Interviewer: The target is cold shock-like protein CspA from Alphaproteobacteria: MRQIGTVKWYNSTKGYGFITPNDSKKDVFVHSSAILNSGIDELHENQKVEYTLITKNDKISADEIVILNS

The starting nanobody, numbered sequentially rather than by an antibody scheme, is: EVQLVESGGGVVQPGGSLRLSCAASGFTSDLYSLYWYRQAAGIERELIAAILTNDRISYVDSVKGRFTISRDNSENTMYLQMNSLRAEDTGLYYCARREFIRVGGRLRRISAESWGQGTLVTVSS

Co-folded model of the target and the binder:
């Protein structure tokens, strides 16, 4: 399922962050491996992103990420 | 190569309506996303609406309930119906297209985003 959201924060040292979906109040976890596999080095607060919701090990996360506002 | 041409911009009073069109040609993939952006003077271009690869539609809060994005696949044309226009909606409106393929089940972008030249919308009191 593809969605659009806004990067809440991303910590490059810890290698993860969260995205706030446009149409939901529940933040979505994103790991550094997903952004690297998407051709992105890091995320920044307030970036608009398009992403796929996936379930991995019973946890929901963002994958297949495209930056929309740069 | 992908080419996009916006049209339908003009001058309208507050509360009025306009319908923008985005005609596309030269595309190479059936898997794509479509976007409307706008740019007011001195401000960065902002996303306002999208049709995603799974046909989900998304709007930013400032246009929800007033703007409607749609497309006509038989004419390769995307539309933006703008109702209840306000002075802050004034700006240059662009459409954009991103194309994808699946490699090993993963979604991969295959081209740089394509942009049109824009169509000007002026909402004057």
């Amino acid at each position: 399922m593809r969605q659009i959201g806004t990067v809440k924060w991303y910590n490059s040292t810890k290698g993860y962050g969260f995205i706030t979906p446009n149409d939901s109040k529940k933040d979505v976890f994103v790991h550094s491996s997903a952004i690297l596999n998407s051709g992105i080095d890091e995320l920044h607060e307030n970036q608009k992103v398009e992403y796929t919701l996936i379930t991995k090990n019973d946890k929901i996360s963002a994958d297949e990420i495209v930056i929309l506002n740069s | 190569e992908v080419q996009l041409v916006e049209s339908g911009g003009g001058v309208v009073q507050p509360g009025g309506s306009l319908r923008l069109s985005c005609a596309a040609s030269g595309f190479t993939s059936d898997l794509y996303s479509l976007y409307w952006y706008r740019q007011a003077a001195g401000i960065e271009r902002e996303l306002i609406a999208a049709i995603l690869t799974n046909d989900r539609i998304s709007y930013v809060d400032s246009v929800k309930g007033r703007f409607t994005i749609s497309r006509d696949n038989s004419e390769n044309t995307m539309y933006l119906q703008m109702n209840s226009l306000r002075a802050e909606d004034t700006g240059l409106y662009y459409c954009a297209r991103r194309e994808f393929i699946r490699v090993g089940g993963r979604l991969r972008r295959i081209s740089a985003e394509s942009w049109g030249q824009g169509t000007l919308v002026t909402v004057s009191s």

Designer: Every structure here, and every gain, loss or lack of change, is a computational estimate rather than a measurement.

Interviewer: What does R98->T in the binder's CDR3 do?

Designer: Predicted affinity increases, and this variant becomes the incumbent. Arginine rests against target V66, while threonine keeps no lasting contact. Binder Y37 moves its hydrogen bond from the backbone of target L68 to that of N69, and binder R45 reaches target S70. The smaller side chain may let the target's tail settle against the framework.

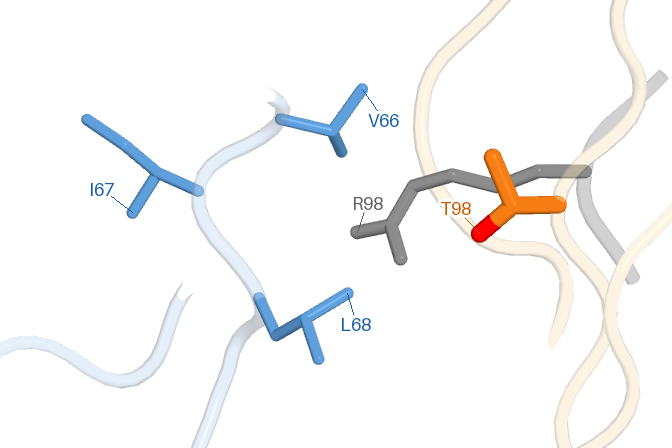
R98->T near target V66, I67 and L68, with the old side chain gray, the new one orange and target residues blue. Each close-up shows one of several predicted models, with close polar atoms joined by dashes; the discussion ignores those that don't recur across predictions.

Interviewer: And L52->A, in CDR2?

Designer: Predicted binding is sharply reduced. Leucine lies across target R2, Q3, I4 and E50, and with alanine no reliable complex emerges. A methyl group is probably too small to cover that patch of strands.

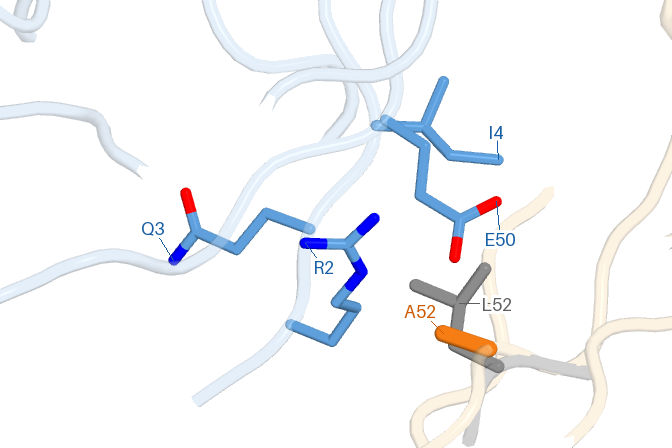
L52->A overlaid on the incumbent's pose, with target R2, Q3, I4 and E50.

Interviewer: What about Y35->S in CDR1?

Designer: The modelled interaction gets much weaker. Tyrosine hydrogen-bonds to target E50 and leans on L68, whereas the serine variant has no dependable placement. Serine keeps a hydroxyl but presumably lacks the reach and bulk for those jobs.

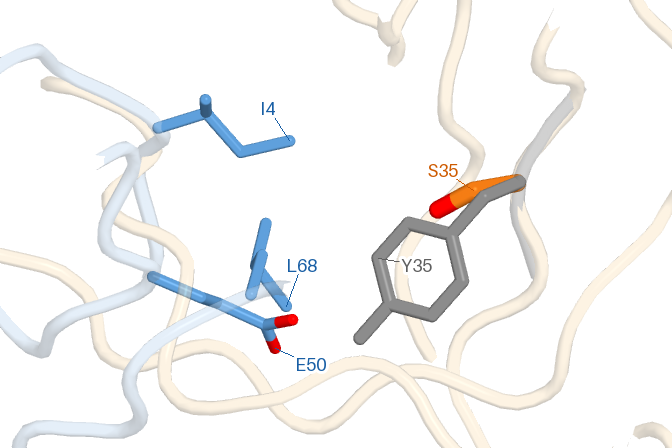
Y35->S overlaid on the incumbent's pose, with target I4, E50 and L68.

Interviewer: Suppose R56->K in CDR2 comes with G105->A and R106->H in CDR3?

Designer: That variant is predicted to bind far worse, and its pose is uncertain. In the incumbent, R56 touches target M1 and G105 grazes target E64. Binder R106 does more, contacting target N37 and E64, hydrogen-bonding to S38 and forming a salt bridge with D63. A shorter, mostly neutral histidine would struggle to replace it, though any of the swaps could contribute.

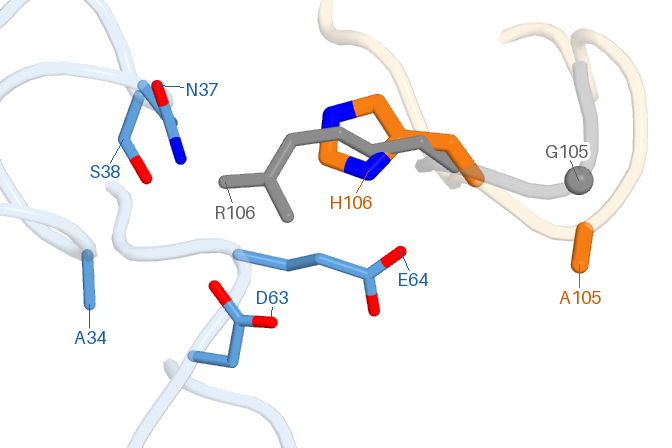
R106->H and G105->A, with target A34, N37, S38, D63 and E64.

Interviewer: How do L107->F and E113->Q, both in CDR3, fare?

Designer: Predicted affinity decreases. Phenylalanine preserves leucine's contacts with target R2 and E64, including the backbone hydrogen bond to E64. Binder E113 sits against target L68 and bonds to the N69 backbone, but glutamine only brushes them. Binder R102 also loses its salt bridge to target E64, while binder R45 and R109 leave target S70 and V66, respectively. Neither swap can be blamed alone.

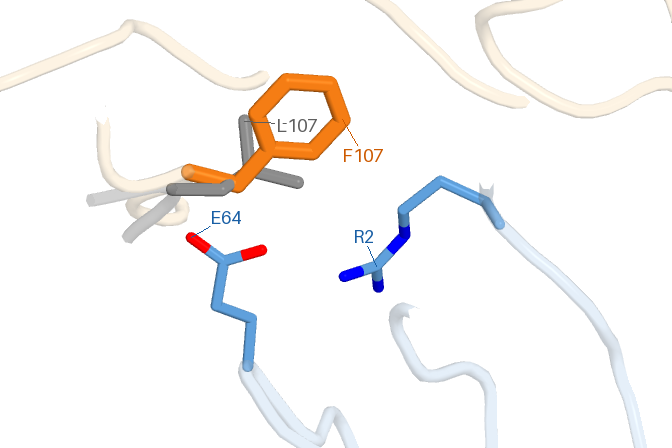
L107->F beside target R2 and E64.

Interviewer: What happens with N54->D and R56->Y in CDR2, plus I101->T in CDR3?

Designer: The modelled interaction gets stronger, so all three enter the incumbent. Binder D54 stays against target R2 and adds a hydrogen bond to its backbone. Binder position 56 trades contact with target M1 for a tyrosine hydrogen bond to D23. Position 101 has no stable contact either way, and binder R45 loses target S70. The new CDR2 bonds are a plausible explanation, but their effects aren't isolated.

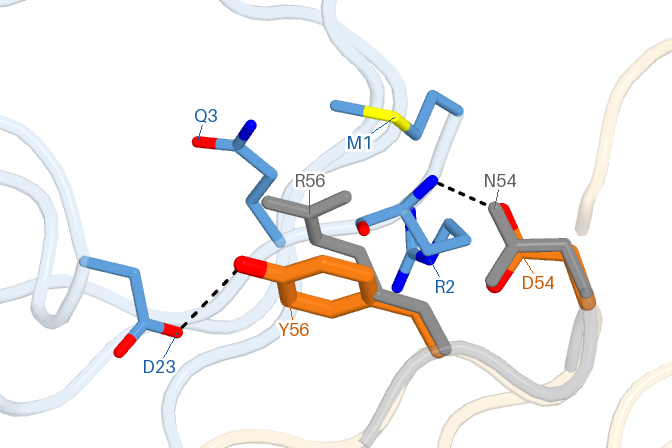
R56->Y and N54->D, with target M1, R2, Q3 and D23.

Interviewer: Back in CDR1, what does Y35->W give?

Designer: A large drop in predicted affinity. Tyrosine now fits against target I4 and L68 while bonding to E50, and the tryptophan variant cannot be placed with confidence. Since serine also does poorly, the site seems to favor tyrosine's particular size and hydroxyl position.

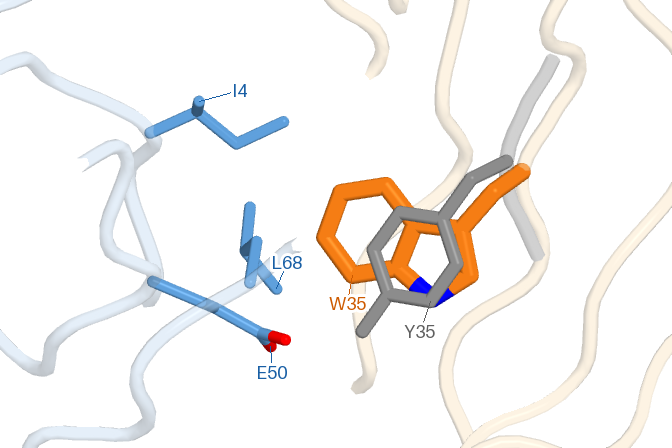
Y35->W among target I4, E50 and L68.

Interviewer: And I57->H with S58->T in CDR2?

Designer: Predicted binding is essentially unchanged, and the incumbent stays. Either residue at binder position 57 only skims target D23. Threonine keeps serine's hydrogen bond to target D23, drops the one to N22 and gains contact with I4, which may be an even trade.

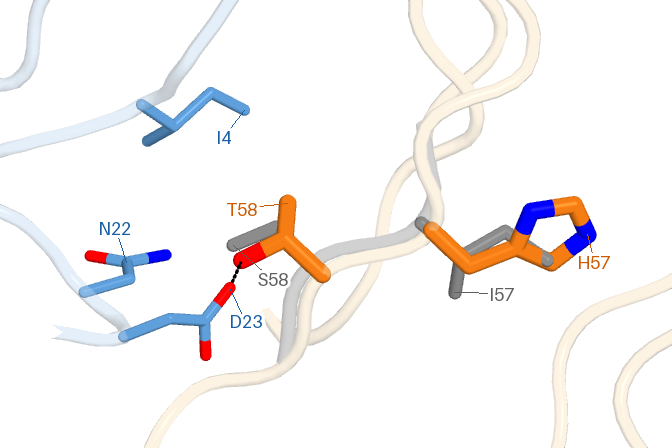
S58->T and I57->H, with target I4, N22 and D23.

Interviewer: What about T53->Q in CDR2 alongside E113->H in CDR3?

Designer: The pair is predicted to bind worse. Binder T53 lightly touches target R2 and E50, and glutamine grazes only R2. Histidine gives up glutamate's bond to the target N69 backbone and most of its contact with L68. Binder S58 also loses its bond to target D23. Those missing bonds may explain the decline.

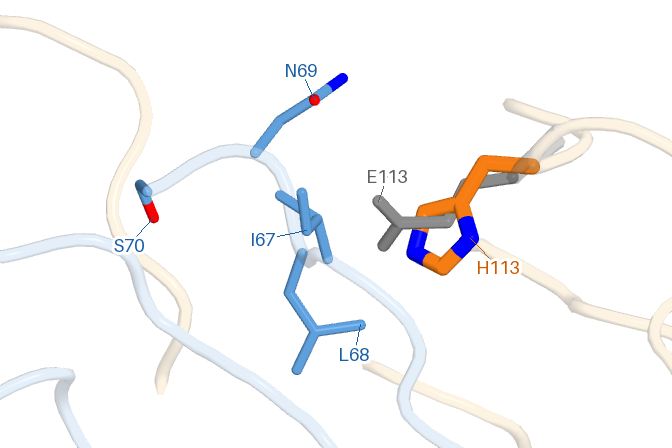
E113->H near target I67, L68, N69 and S70.

Interviewer: How does D54->E in CDR2 compare?

Designer: The modelled interaction gets weaker. Aspartate nestles against target R2 and bonds to its backbone, while glutamate holds no persistent contact. Their charge is the same, so the extra methylene probably puts the carboxylate out of position.

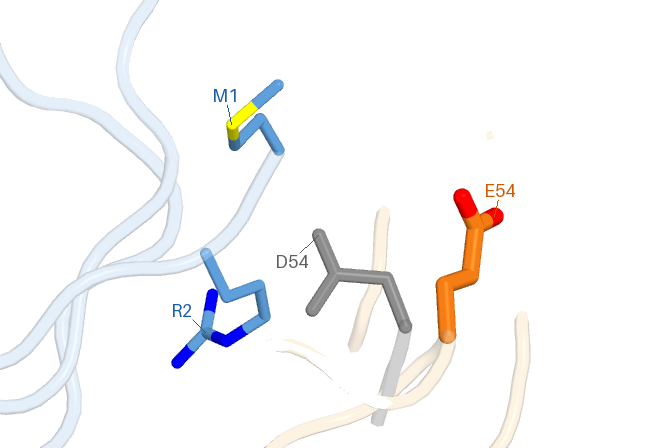
D54->E beside target M1 and R2.

Interviewer: And S33->G in CDR1 together with D54->F?

Designer: Predicted binding is greatly reduced. Glycine has no hydroxyl to replace serine's bond to target E50, and phenylalanine loses aspartate's hold on target R2. Binder S58 also lets go of target N22 and D23. Binder Y56 gains contact with target M1 and R2, and binder R109 bonds to the target I67 backbone, but these apparently don't compensate.

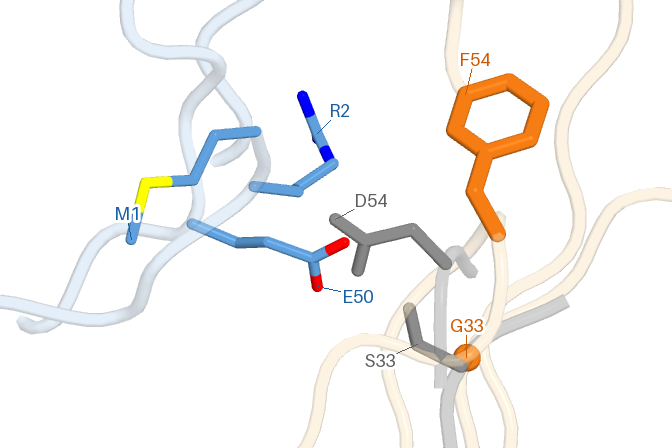
D54->F and S33->G, with target M1, R2 and E50.

Interviewer: What comes of S58->D in CDR2 with L107->P in CDR3?

Designer: Predicted affinity decreases steeply. Aspartate keeps the bond to target N22 but not to D23. Proline still touches target R2 but loses both packing and the backbone bond with E64, possibly because it has no amide hydrogen. The salt bridge from binder K64 to target D23 also disappears, as do binder E113's bond to target N69 and binder D54's packing against target R2.

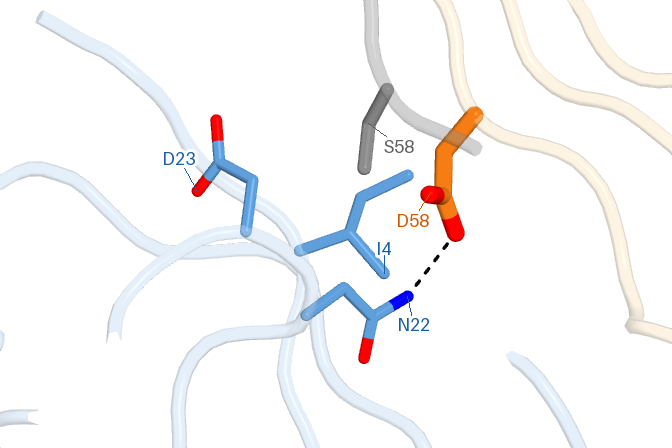
S58->D with target I4, N22 and D23.

Interviewer: Take S33->R in CDR1 with R106->A and L107->F in CDR3. What then?

Designer: The variant is predicted to bind much worse, with no trustworthy pose. In the incumbent, S33 bonds to target E50, R106 pairs with target D63, and L107 meets target R2 and E64. Arginine might crowd serine's spot, and alanine cannot form a salt bridge, but the effects can't be separated.

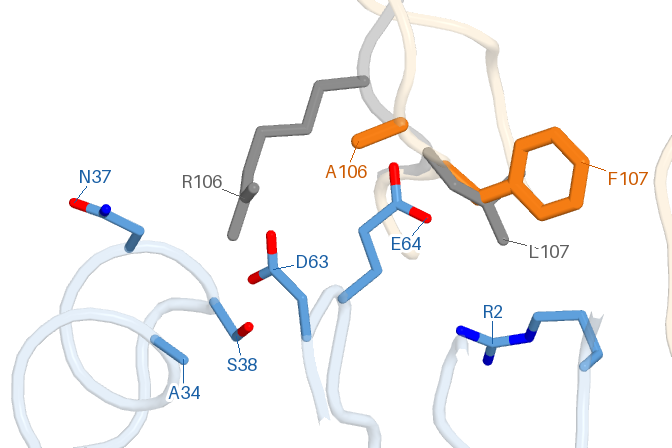
R106->A and L107->F overlaid on the incumbent's pose, with target R2, A34, N37, S38, D63 and E64.

Interviewer: How about T53->L in CDR2 and S111->G in CDR3?

Designer: Predicted binding is improved, and both swaps carry forward. Leucine settles against target R2, which threonine hardly reaches, perhaps using the nonpolar stretch of that arginine. Neither serine nor glycine at binder position 111 holds a contact, but nearby R109 gains a bond to the target I67 backbone. Glycine may help the loop adjust, so either swap could matter.

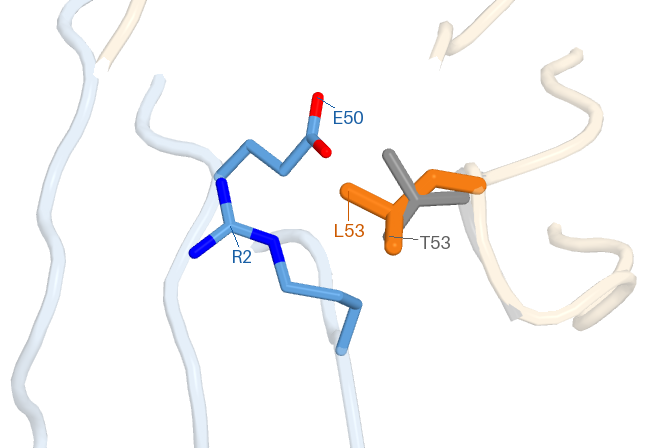
T53->L beside target R2 and E50.

Interviewer: What does S58->D do by itself on this incumbent?

Designer: Predicted affinity decreases. Serine hydrogen-bonds to target D23, whereas aspartate engages target N22 and brings its negative charge close to D23. Repulsion and the lost bond are likely reasons, consistent with neutral threonine being tolerated here.

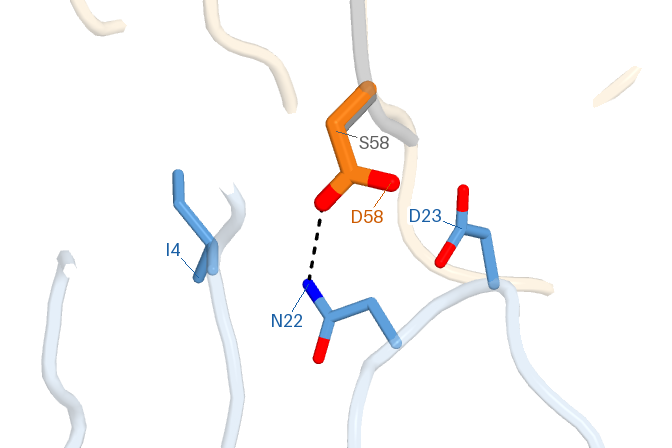
S58->D near target I4, N22 and D23.

Interviewer: And S33->N in CDR1 with R108->Y and R109->Y in CDR3?

Designer: The modelled interaction gets far weaker. In the incumbent, S33 bonds to target E50, R108 just brushes target N37, and R109 lies on target V66 while bonding to the I67 backbone. The variant has no convincing pose, so its contacts can't show which change matters most.

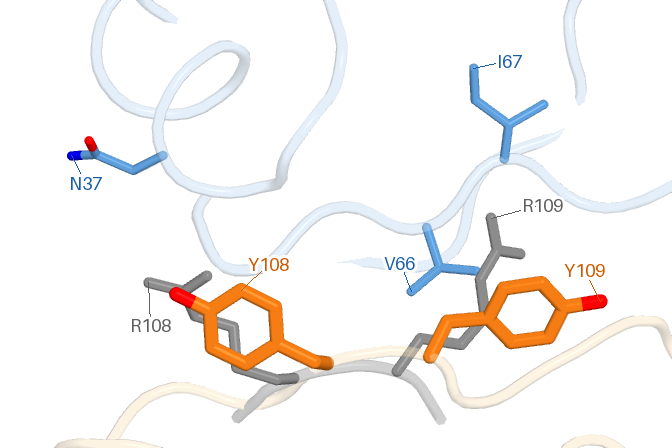
R109->Y and R108->Y, with target N37, V66 and I67.

Interviewer: Which design comes out best overall?

Designer: The one carrying T53->L, N54->D, R56->Y, R98->T, I101->T and S111->G. It is predicted to bind far better than the start, with a confidently modelled interface. Its sequence is: EVQLVESGGGVVQPGGSLRLSCAASGFTSDLYSLYWYRQAAGIERELIAAILLDDYISYVDSVKGRFTISRDNSENTMYLQMNSLRAEDTGLYYCARTEFTRVGGRLRRIGAESWGQGTLVTVSS

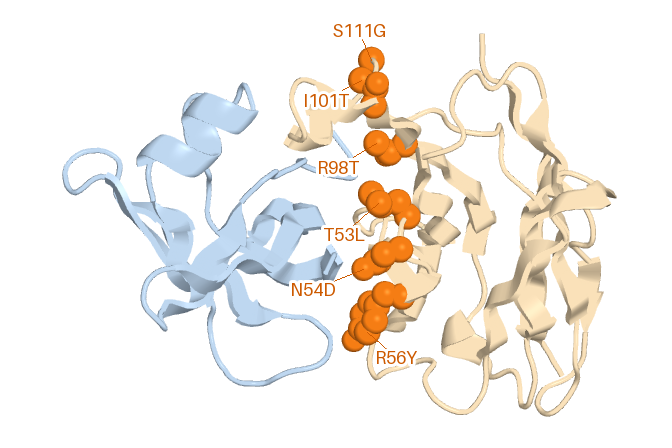
The whole final complex, with the target pale blue, the binder pale orange and side chains that differ from the start as orange spheres.

Interviewer: So what does this target want from a binder?

Designer: The predictions favor a close fit over the target's strands, with leucine at binder position 52 spanning target R2 to I4 and E50, and tyrosine at 35 bonding to target E50. They also favor a short aspartate at 54 for the target R2 backbone, a small hydroxyl side chain at 58 for target D23, and threonine over arginine at 98.

Other preferences are less certain because they come from combined swaps. On the binder, these are serine at 33 for target E50, leucine at 53 for target R2, tyrosine at 56 for target D23, and arginine at 106 for target D63. The best model also keeps hydrogen bonds from binder L107, R109 and E113 to target E64, I67 and N69, respectively.

The predictions argue against shrinking binder L52, making Y35 smaller or larger, lengthening D54, or placing a negative charge at 58 beside target D23. More tentatively, they disfavor proline at binder position 107, where the backbone itself takes part in the interface.